User: The target is a STAS/SEC14 domain-containing protein from Archangiaceae.

Target sequence: MSAPRSVEFDVSHHPLVLIRYEGRATPGHLSEVFAQRTRFLESGERHVLIHDLRQASTMFTTGHRHMQLDWVKAHDAQLRAYMMGVAFVTDSAALRLLMNLVNHLQPLPMPQVLVSRMSEAVAWGAGLLRQAGLEPDTDRFLAHFDQNPARRSA

Starting minibinder: MKKKEKISDEKFQKLLNEALEILKNQKEPHKEAIREIMKQLRELLGAEQFEKVAEFILEQAKVLAKEPTFKTIIGVLQRIAQYAEPLLNEQ

The predicted pose of the binder on its target:
Amino acid sequence: MSAPRSVEFDVSHHPLVLIRYEGRATPGHLSEVFAQRTRFLESGERHVLIHDLRQASTMFTTGHRHMQLDWVKAHDAQLRAYMMGVAFVTDSAALRLLMNLVNHLQPLPMPQVLVSRMSEAVAWGAGLLRQAGLEPDTDRFLAHFDQNPARRSA
Amino acid sequence: MKKKEKISDEKFQKLLNEALEILKNQKEPHKEAIREIMKQLRELLGAEQFEKVAEFILEQAKVLAKEPTFKTIIGVLQRIAQYAEPLLNEQ
């Protein structure tokens, strides 16, 4: 078993797909996640992406901010075609308000939600997937990812 | 210790009006959501913090108005997340 990662990309529960952050994302882990996401987008599978920010201290390090922007630009068409929605899970009410304000200033090209619980993100994402004829295994996803990692280690 | 003062009604309305002017072509449900979010931010933050956050948001709104692309939206979200973290951890 590998050591815990500062950022993890999980496709084993597609069409629900997860990025989970623990602490500050390292440059190496971010680069690995971008490579994994690229390979997944090449498969052409429709999905909903969930960002689990409950244990993130900073979403991006200085070294990878521009890499993410370049990555998004390079994969714009694939993201619009296959990422049916994006959810962000965070305990911070202020962060949800700030991010939600940006969403009303200029929405992303696909549906987006900001929520405090993983179960809310999954229910929302499952709704989108079912409208497209895709049936996610929400119980299996939640059994694995619902619990906040910090609470599990306490 | 002194209690944090909330931003005055006059300064709040001025900042809100500036935001709504940048968004003058947006649909009314978005404008209503922005009014409610600004009110909630006012309740969470002291006057100095609110003013800094509001001015930062107004600058990002201008960036979005110039180039409303997927890349630009993600860049604004990155900056909001980085800027908001110190405010969220001010204790």
């Amino acid at each position: 078993m590998s050591a815990p990662r500062s950022v993890e990309f999980d496709v084993s529960h597609h069409p629900l797909v997860l990025i989970r952050y623990e602490g500050r994302a390292t440059p190496g882990h971010l680069s690995e996640v971008f490579a994994q996401r690229t390979r997944f987008l090449e498969s052409g599978e429709r999905h909903v992406l969930i960002h689990d920010l409950r244990q993130a201290s900073t979403m991006f390090t200085t070294g990878h901010r521009h890499m993410q922007l370049d990555w998004v630009k390079a994969h714009d068409a694939q993201l619009r075609a296959y990422m049916m929605g994006v959810a962000f899970v965070t305990d911070s009410a202020a962060l949800r308000l700030l991010m939600n304000l940006v969403n009303h200033l200029q929405p992303l090209p696909m549906p987006q939600v900001l929520v405090s619980r993983m179960s809310e993100a999954v229910a929302w994402g499952a709704g989108l997937l079912r409208q497209a004829g895709l049936e996610p295994d929400t119980d299996r996803f939640l059994a694995h990812f619902d619990q906040n990692p910090a609470r599990r280690s306490a | 210790m002194k209690k944090k003062e909330k931003i005055s009604d006059e300064k709040f309305q001025k900042l809100l009006n500036e935001a709504l002017e940048i968004l003058k072509n947006q649909k009314e449900p978005h404008k209503e959501a922005i009014r409610e979010i600004m009110k909630q931010l006012r309740e969470l933050l002291g006057a100095e913090q609110f003013e800094k956050v509001a001015e930062f948001i107004l600058e990002q709104a201008k960036v979005l108005a110039k180039e409303p692309t997927f890349k630009t939206i993600i860049g604004v979200l990155q900056r909001i997340a980085q800027y908001a973290e110190p405010l969220l951890n001010e204790q």

All structures and binding effects here are computed predictions, not laboratory measurements.

The first trial is L64Y, in the binder's third helix. What happens?

Model: L64Y is expected to reduce affinity. The binder's Leu64 rests against the target's Leu105 and Gln106, whereas tyrosine finds no lasting contact and the binder shifts. The larger ring probably fits this spot poorly, and the starting design stays.

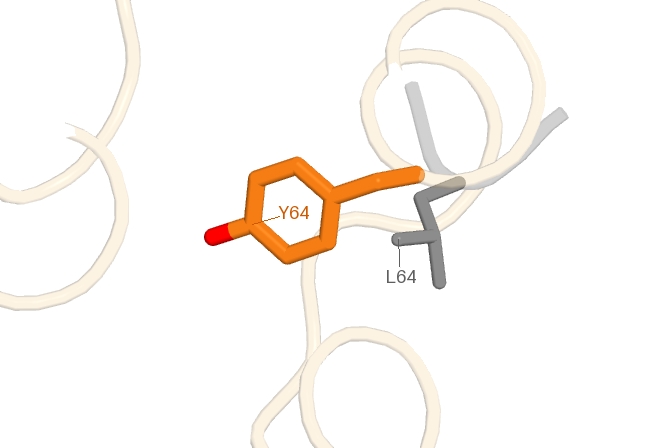
Close-up of L64Y, with the old side chain gray and the new one orange; target residues, blue in these close-ups, are too distant to appear. Each close-up shows one of several predicted models, with close polar atoms joined by dashes; some don't hold up in repeat predictions, and the text doesn't count them.

User: What about I73M, in the fourth helix?

Model: Predicted affinity is lower. The binder's Ile73 sits against the target's Gln106 and Leu108, and methionine holds neither as the binder moves. Both side chains are hydrophobic, so isoleucine's compact, branched shape may be what matters.

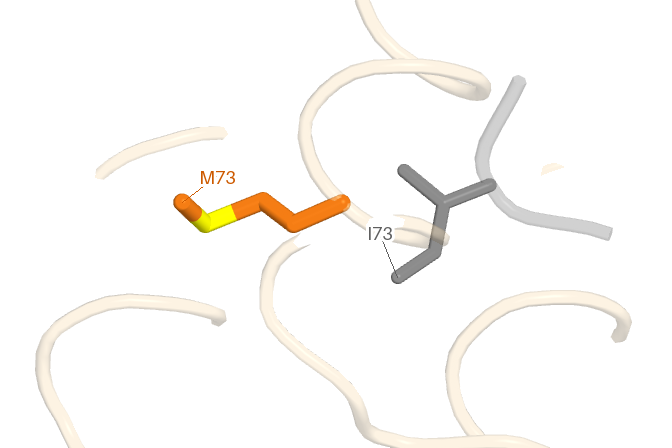
I73M, with the old binder overlaid on the new pose and no target residue near enough to draw.

User: How does Q78D fare, further along that helix?

Model: It ranks worse. The binder's Gln78 touches the target's Phe60, Arg65 and Leu69, and hydrogen-bonds to Gln68 and the Arg65 backbone. Aspartate trades all this for a salt bridge with Arg65, and the pose shifts. Pairing opposite charges apparently cannot replace glutamine's reach and hydrogen bonds.

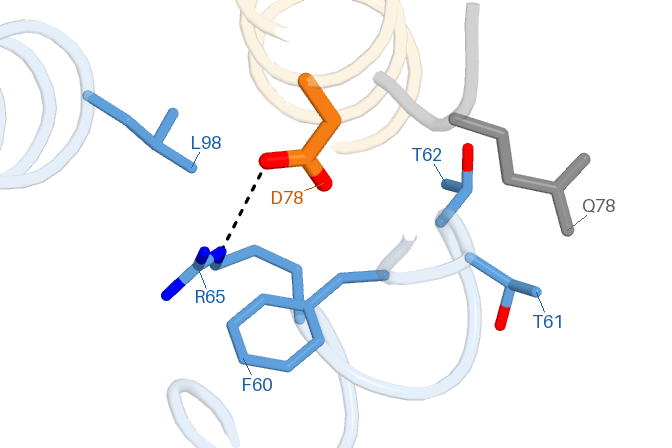
Q78D near the target's Phe60, Thr62 and Arg65, with the old binder overlaid on the new pose.

User: And E85K, also in the fourth helix?

Model: That brings a large predicted loss. The binder's Glu85 hydrogen-bonds to the target's Thr58, and with lysine the complex cannot be placed reliably. Swapping a hydrogen-bond acceptor for a positively charged donor could be responsible, but there are no dependable new contacts to judge by.

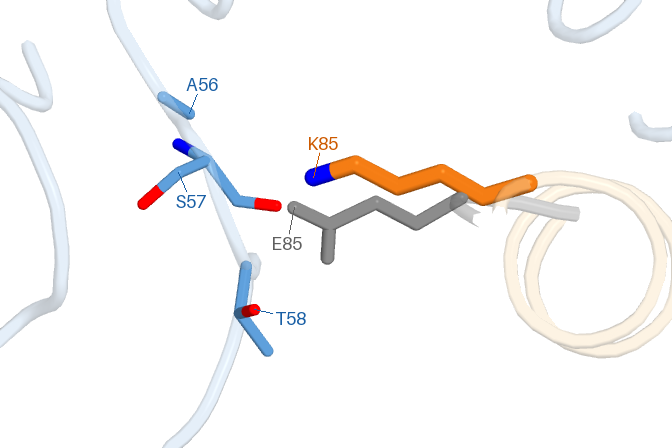
E85K overlaid on the earlier design's pose, beside the target's Ala56, Ser57 and Thr58.

User: What does A61V do in the third helix?

Model: It is expected to reduce affinity. The binder's Ala61 lies against the target's Leu105, while valine keeps no consistent target contact and the binder is displaced. There may be little room beyond a methyl group, and valine is also less suited to helices. The starting design is still the best design so far.

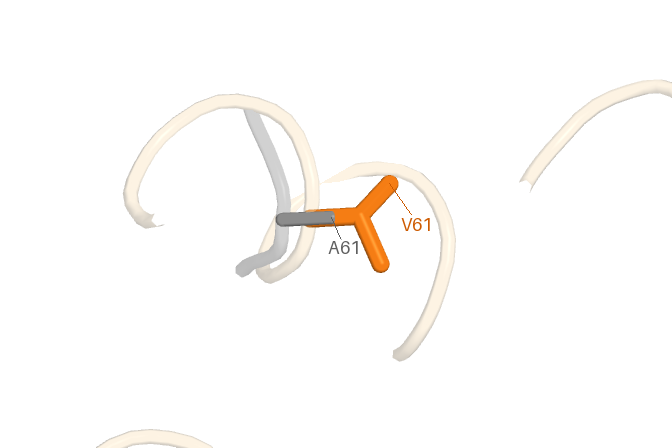
A61V, with the old binder overlaid on the new pose and no target residue within drawing range.

User: Back at position 78, what about Q78K?

Model: Predicted affinity is much lower. In a shifted pose, lysine lies along the target's Met59 and Phe60 and hydrogen-bonds to the Phe60 backbone, abandoning glutamine's contacts with the target's Arg65, Gln68 and Leu69. Since both charges fare worse, the neutral amide, which can donate and accept hydrogen bonds, seems the better match.

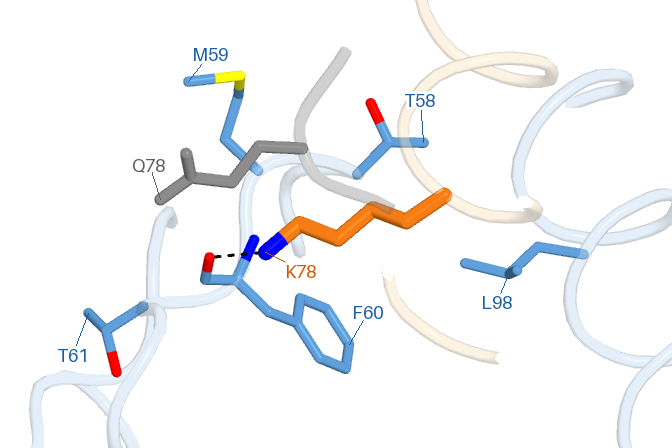
Q78K beside the target's Met59 and Phe60, with the old binder overlaid on the new pose.

User: What comes of A81V, in the fourth helix?

Model: A81V is expected to enhance affinity. The binder's Ala81 only grazes the target's Leu95, whereas valine settles against it, and the binder's Ala84 also picks up the target's Leu98. The extra methyl groups plausibly fill a gap on this hydrophobic surface. This becomes the best design so far, and later trials carry Val81.

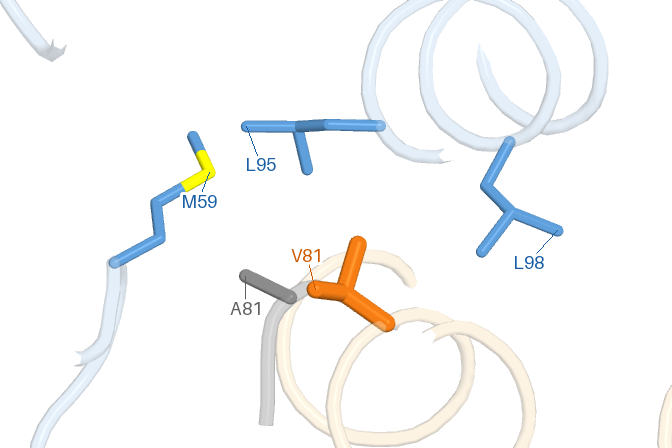
A81V with the target's Met59, Leu95 and Leu98.

User: How about I37A, in the second helix?

Model: It ranks far worse. The binder's Ile37 spans the target's Leu97, Asn100 and Leu101, but alanine reaches only Leu101. The binder's Gln26 and His30 also lose their hydrogen bonds to the target's Leu105 backbone and His104, respectively. Despite new contacts with the target's Ala94 and Leu98, isoleucine's bulk seems necessary to seat this side of the binder.

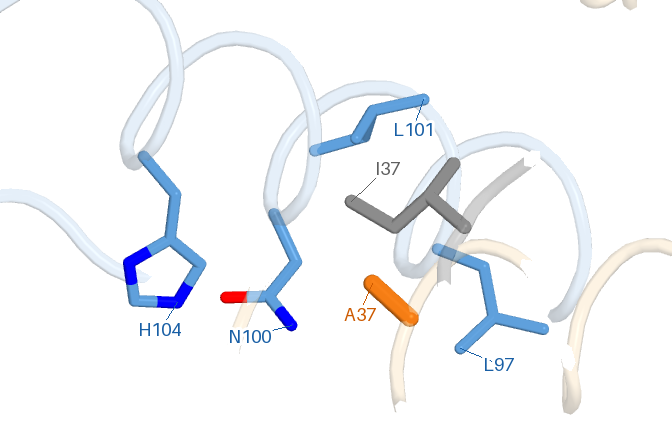
I37A with the target's Leu97, Asn100, Leu101 and His104.

User: What is predicted for F70S, early in the fourth helix?

Model: A large loss. The binder's Phe70 nestles among the target's Val72, Leu79, Leu108, Pro109 and Met110. Serine merely brushes the target's Gln106, and the binder adopts another pose. The aromatic ring likely serves as an anchor in a hydrophobic pocket that a small polar group cannot fill.

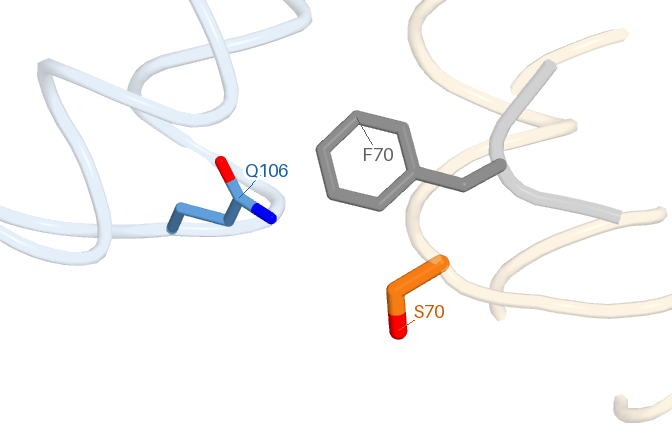
F70S near the target's Gln106, with the old binder overlaid on the new pose.

User: And K71S, right next door?

Model: Predicted affinity is lower. The binder's Lys71 runs along the target's Leu69 and Lys73, close to the latter's positive charge. Serine removes that like-charge pairing and touches the target's Val72 and Lys73, but gives up Leu69. A larger side chain's nonpolar surface may be worth more here than relief from repulsion.

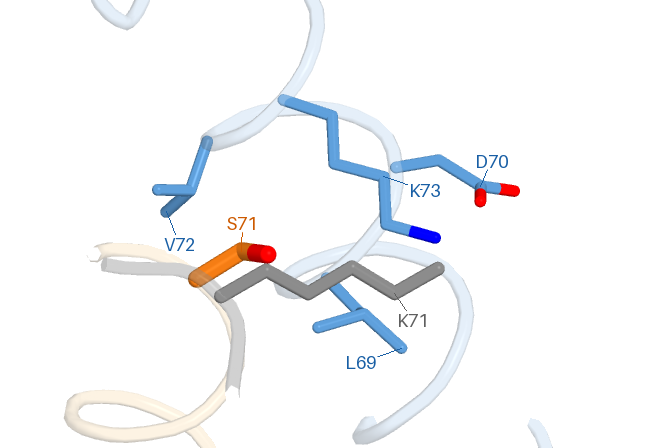
K71S with the target's Leu69, Val72 and Lys73.

User: How does I80M do, in the middle of that helix?

Model: It ranks about the same. Methionine meets the target's Leu98, Leu101 and Val102, just as the binder's Ile80 does, so a flexible chain of similar size appears to serve equally well. The best design so far keeps isoleucine.

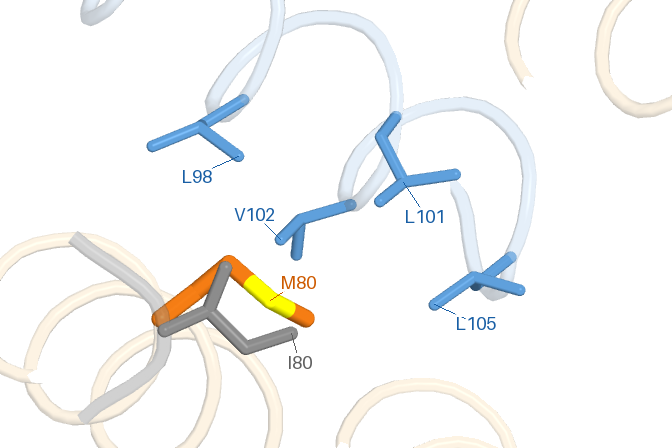
I80M with the target's Leu98, Leu101 and Val102.

User: What about A84L, one helical turn later?

Model: The result is a predicted loss. The binder's Ala84 touches the target's Leu98, and leucine extends to Ala94 and Leu95 as well. However, the binder's Glu85 loses a hydrogen bond it now makes to the target's Ser92, while its Gln78 and Leu88 lose the target's Phe60 and Leu98, respectively. The added bulk seems to make contacts at its neighbors' expense.

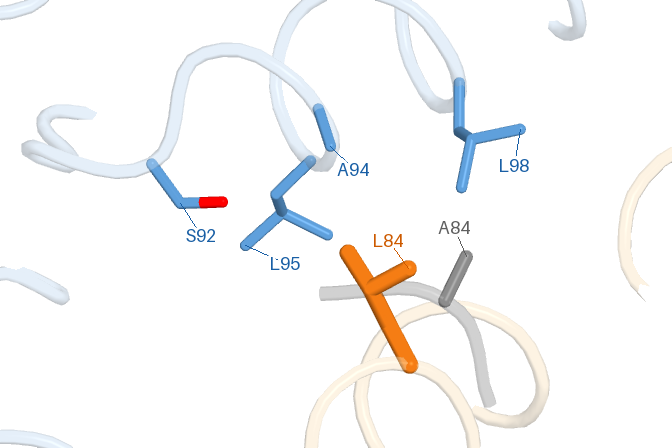
A84L near the target's Ala94, Leu95 and Leu98, with the old binder overlaid on the new pose.

User: What happens with L77M, in the same helix?

Model: Predicted affinity is higher. The binder's Leu77 touches the target's Phe60, Met99 and Val102. Methionine keeps Met99 and Val102 but not Phe60, and elsewhere the binder's Ile34 gains contact with the target's Leu101. The contacts alone do not explain the gain, though an unbranched chain may fit more comfortably. Met77 joins Val81 in the best design so far.

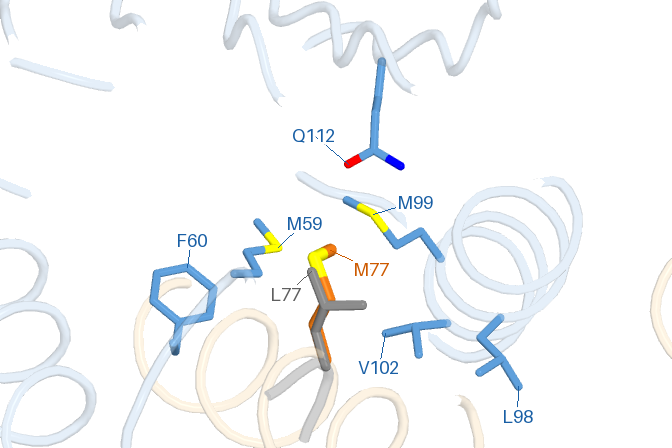
L77M with the target's Phe60, Met99 and Val102.

User: Returning to position 71, how does K71Y fare?

Model: Predicted affinity is essentially unchanged. Tyrosine stays against the target's Lys73 without the like charge, but loses Leu69. The binder's Phe70 gains the target's Arg80, and its Gln82 hydrogen-bonds to the target's Phe60 backbone. Serine also loses Leu69 yet ranks worse, so side-chain size may matter more than that particular contact. Lys71 stays.

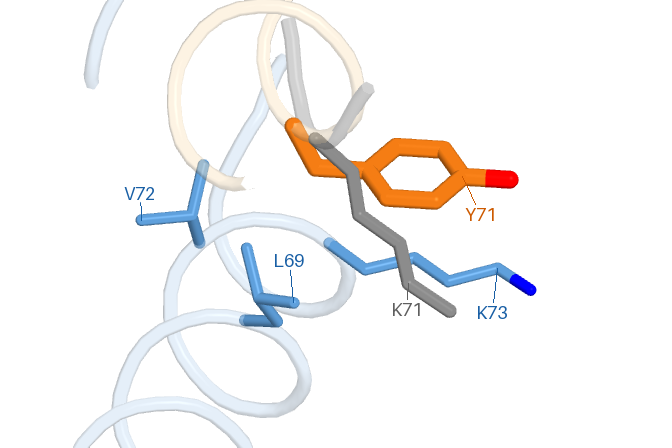
K71Y with the target's Leu69, Val72 and Lys73.

User: And I80F, in the fourth helix?

Model: It is expected to reduce affinity sharply. The binder's Ile80 lies against the target's Leu98 and Val102, while phenylalanine has no stable target contact and the binder sits differently. Given that methionine is tolerated, the wide, rigid ring is probably too bulky for this space.

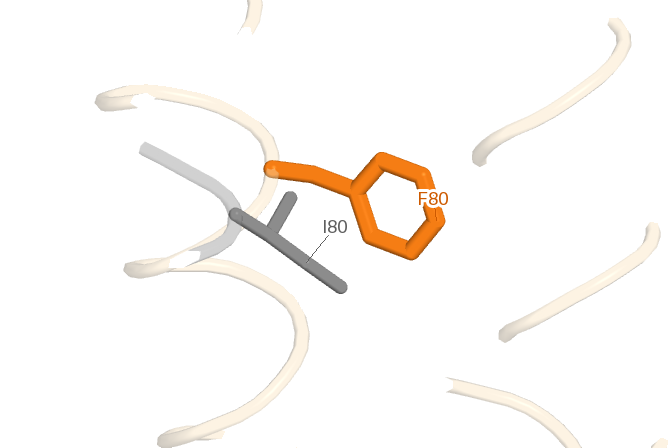
I80F, with the old binder overlaid on the new pose and no target residue close enough to show.

User: What does L44I do in the second helix?

Model: The ranking hardly moves. The binder's Leu44 only skims the target's Leu97, and isoleucine does likewise. Moving a branch point probably matters little in so marginal a contact, and Leu44 is retained.

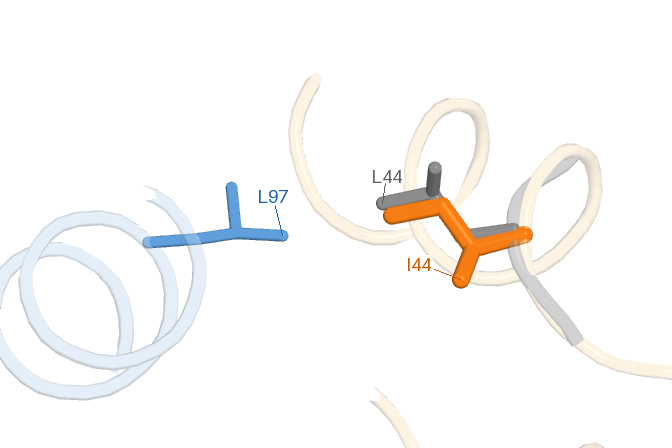
L44I beside the target's Leu97.

User: How about P68I, in the loop before the fourth helix?

Model: P68I ranks worse. The binder's Pro68 rests on the target's Gln106, but isoleucine makes no lasting contact and the binder takes a different pose. Proline restricts the backbone, so it may hold this loop in the shape that presents the binder's nearby Phe70.

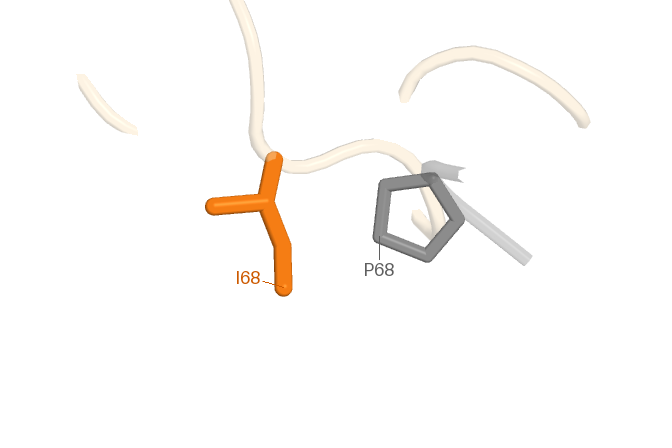
P68I, with the old binder overlaid on the new pose and no target residue near enough to appear.

User: Which design is best overall?

Model: The one carrying the mutations A81V and L77M. It ranks far better than the start, and its interface is predicted with confidence.

Final sequence: MKKKEKISDEKFQKLLNEALEILKNQKEPHKEAIREIMKQLRELLGAEQFEKVAEFILEQAKVLAKEPTFKTIIGVMQRIVQYAEPLLNEQ

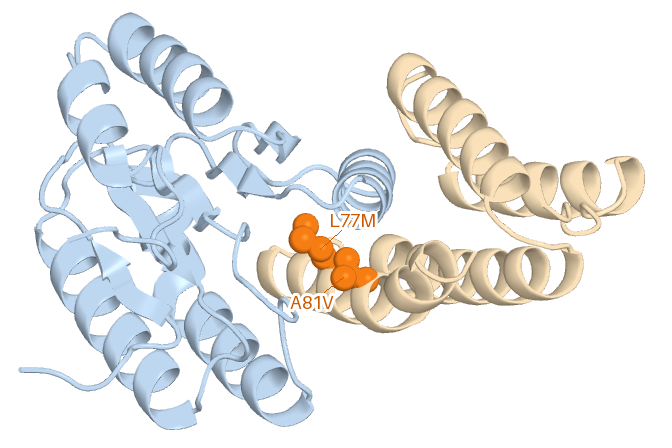
The whole final complex, with the target pale blue, the binder pale orange and the side chains changed from the start as orange spheres.

User: What does this target want from a binder?

Model: The predictions favor closely fitted hydrophobic side chains along the target's helical stretch from Ala94 to Leu105. On the binder, that means isoleucine at 37 against the target's Leu97 and Leu101, methionine at 77 against Met99 and Val102, isoleucine or methionine at 80 against Leu98 and Val102, and valine at 81 against Leu95. Further along, they favor the binder's aromatic Phe70 in the pocket around the target's Leu108 and Met110, with the binder's Leu64, Pro68 and Ile73 around the target's Gln106.

Among the binder's polar residues, they favor neutral Gln78 for hydrogen bonding to the target's Gln68, and acidic Glu85, which finally pairs with the target's Ser92. Binder position 71 accepts lysine or tyrosine, and 44 accepts leucine or isoleucine.

The changes to avoid in the binder, according to the predictions, are shrinking 37, 70 or 71, enlarging the alanines at 61 and 84, placing aromatic rings at 64 or 80, putting methionine at 73 or isoleucine at 68, charging 78 and reversing the charge at 85. Extra bulk is favored where it appears to fill a gap without disturbing neighboring contacts.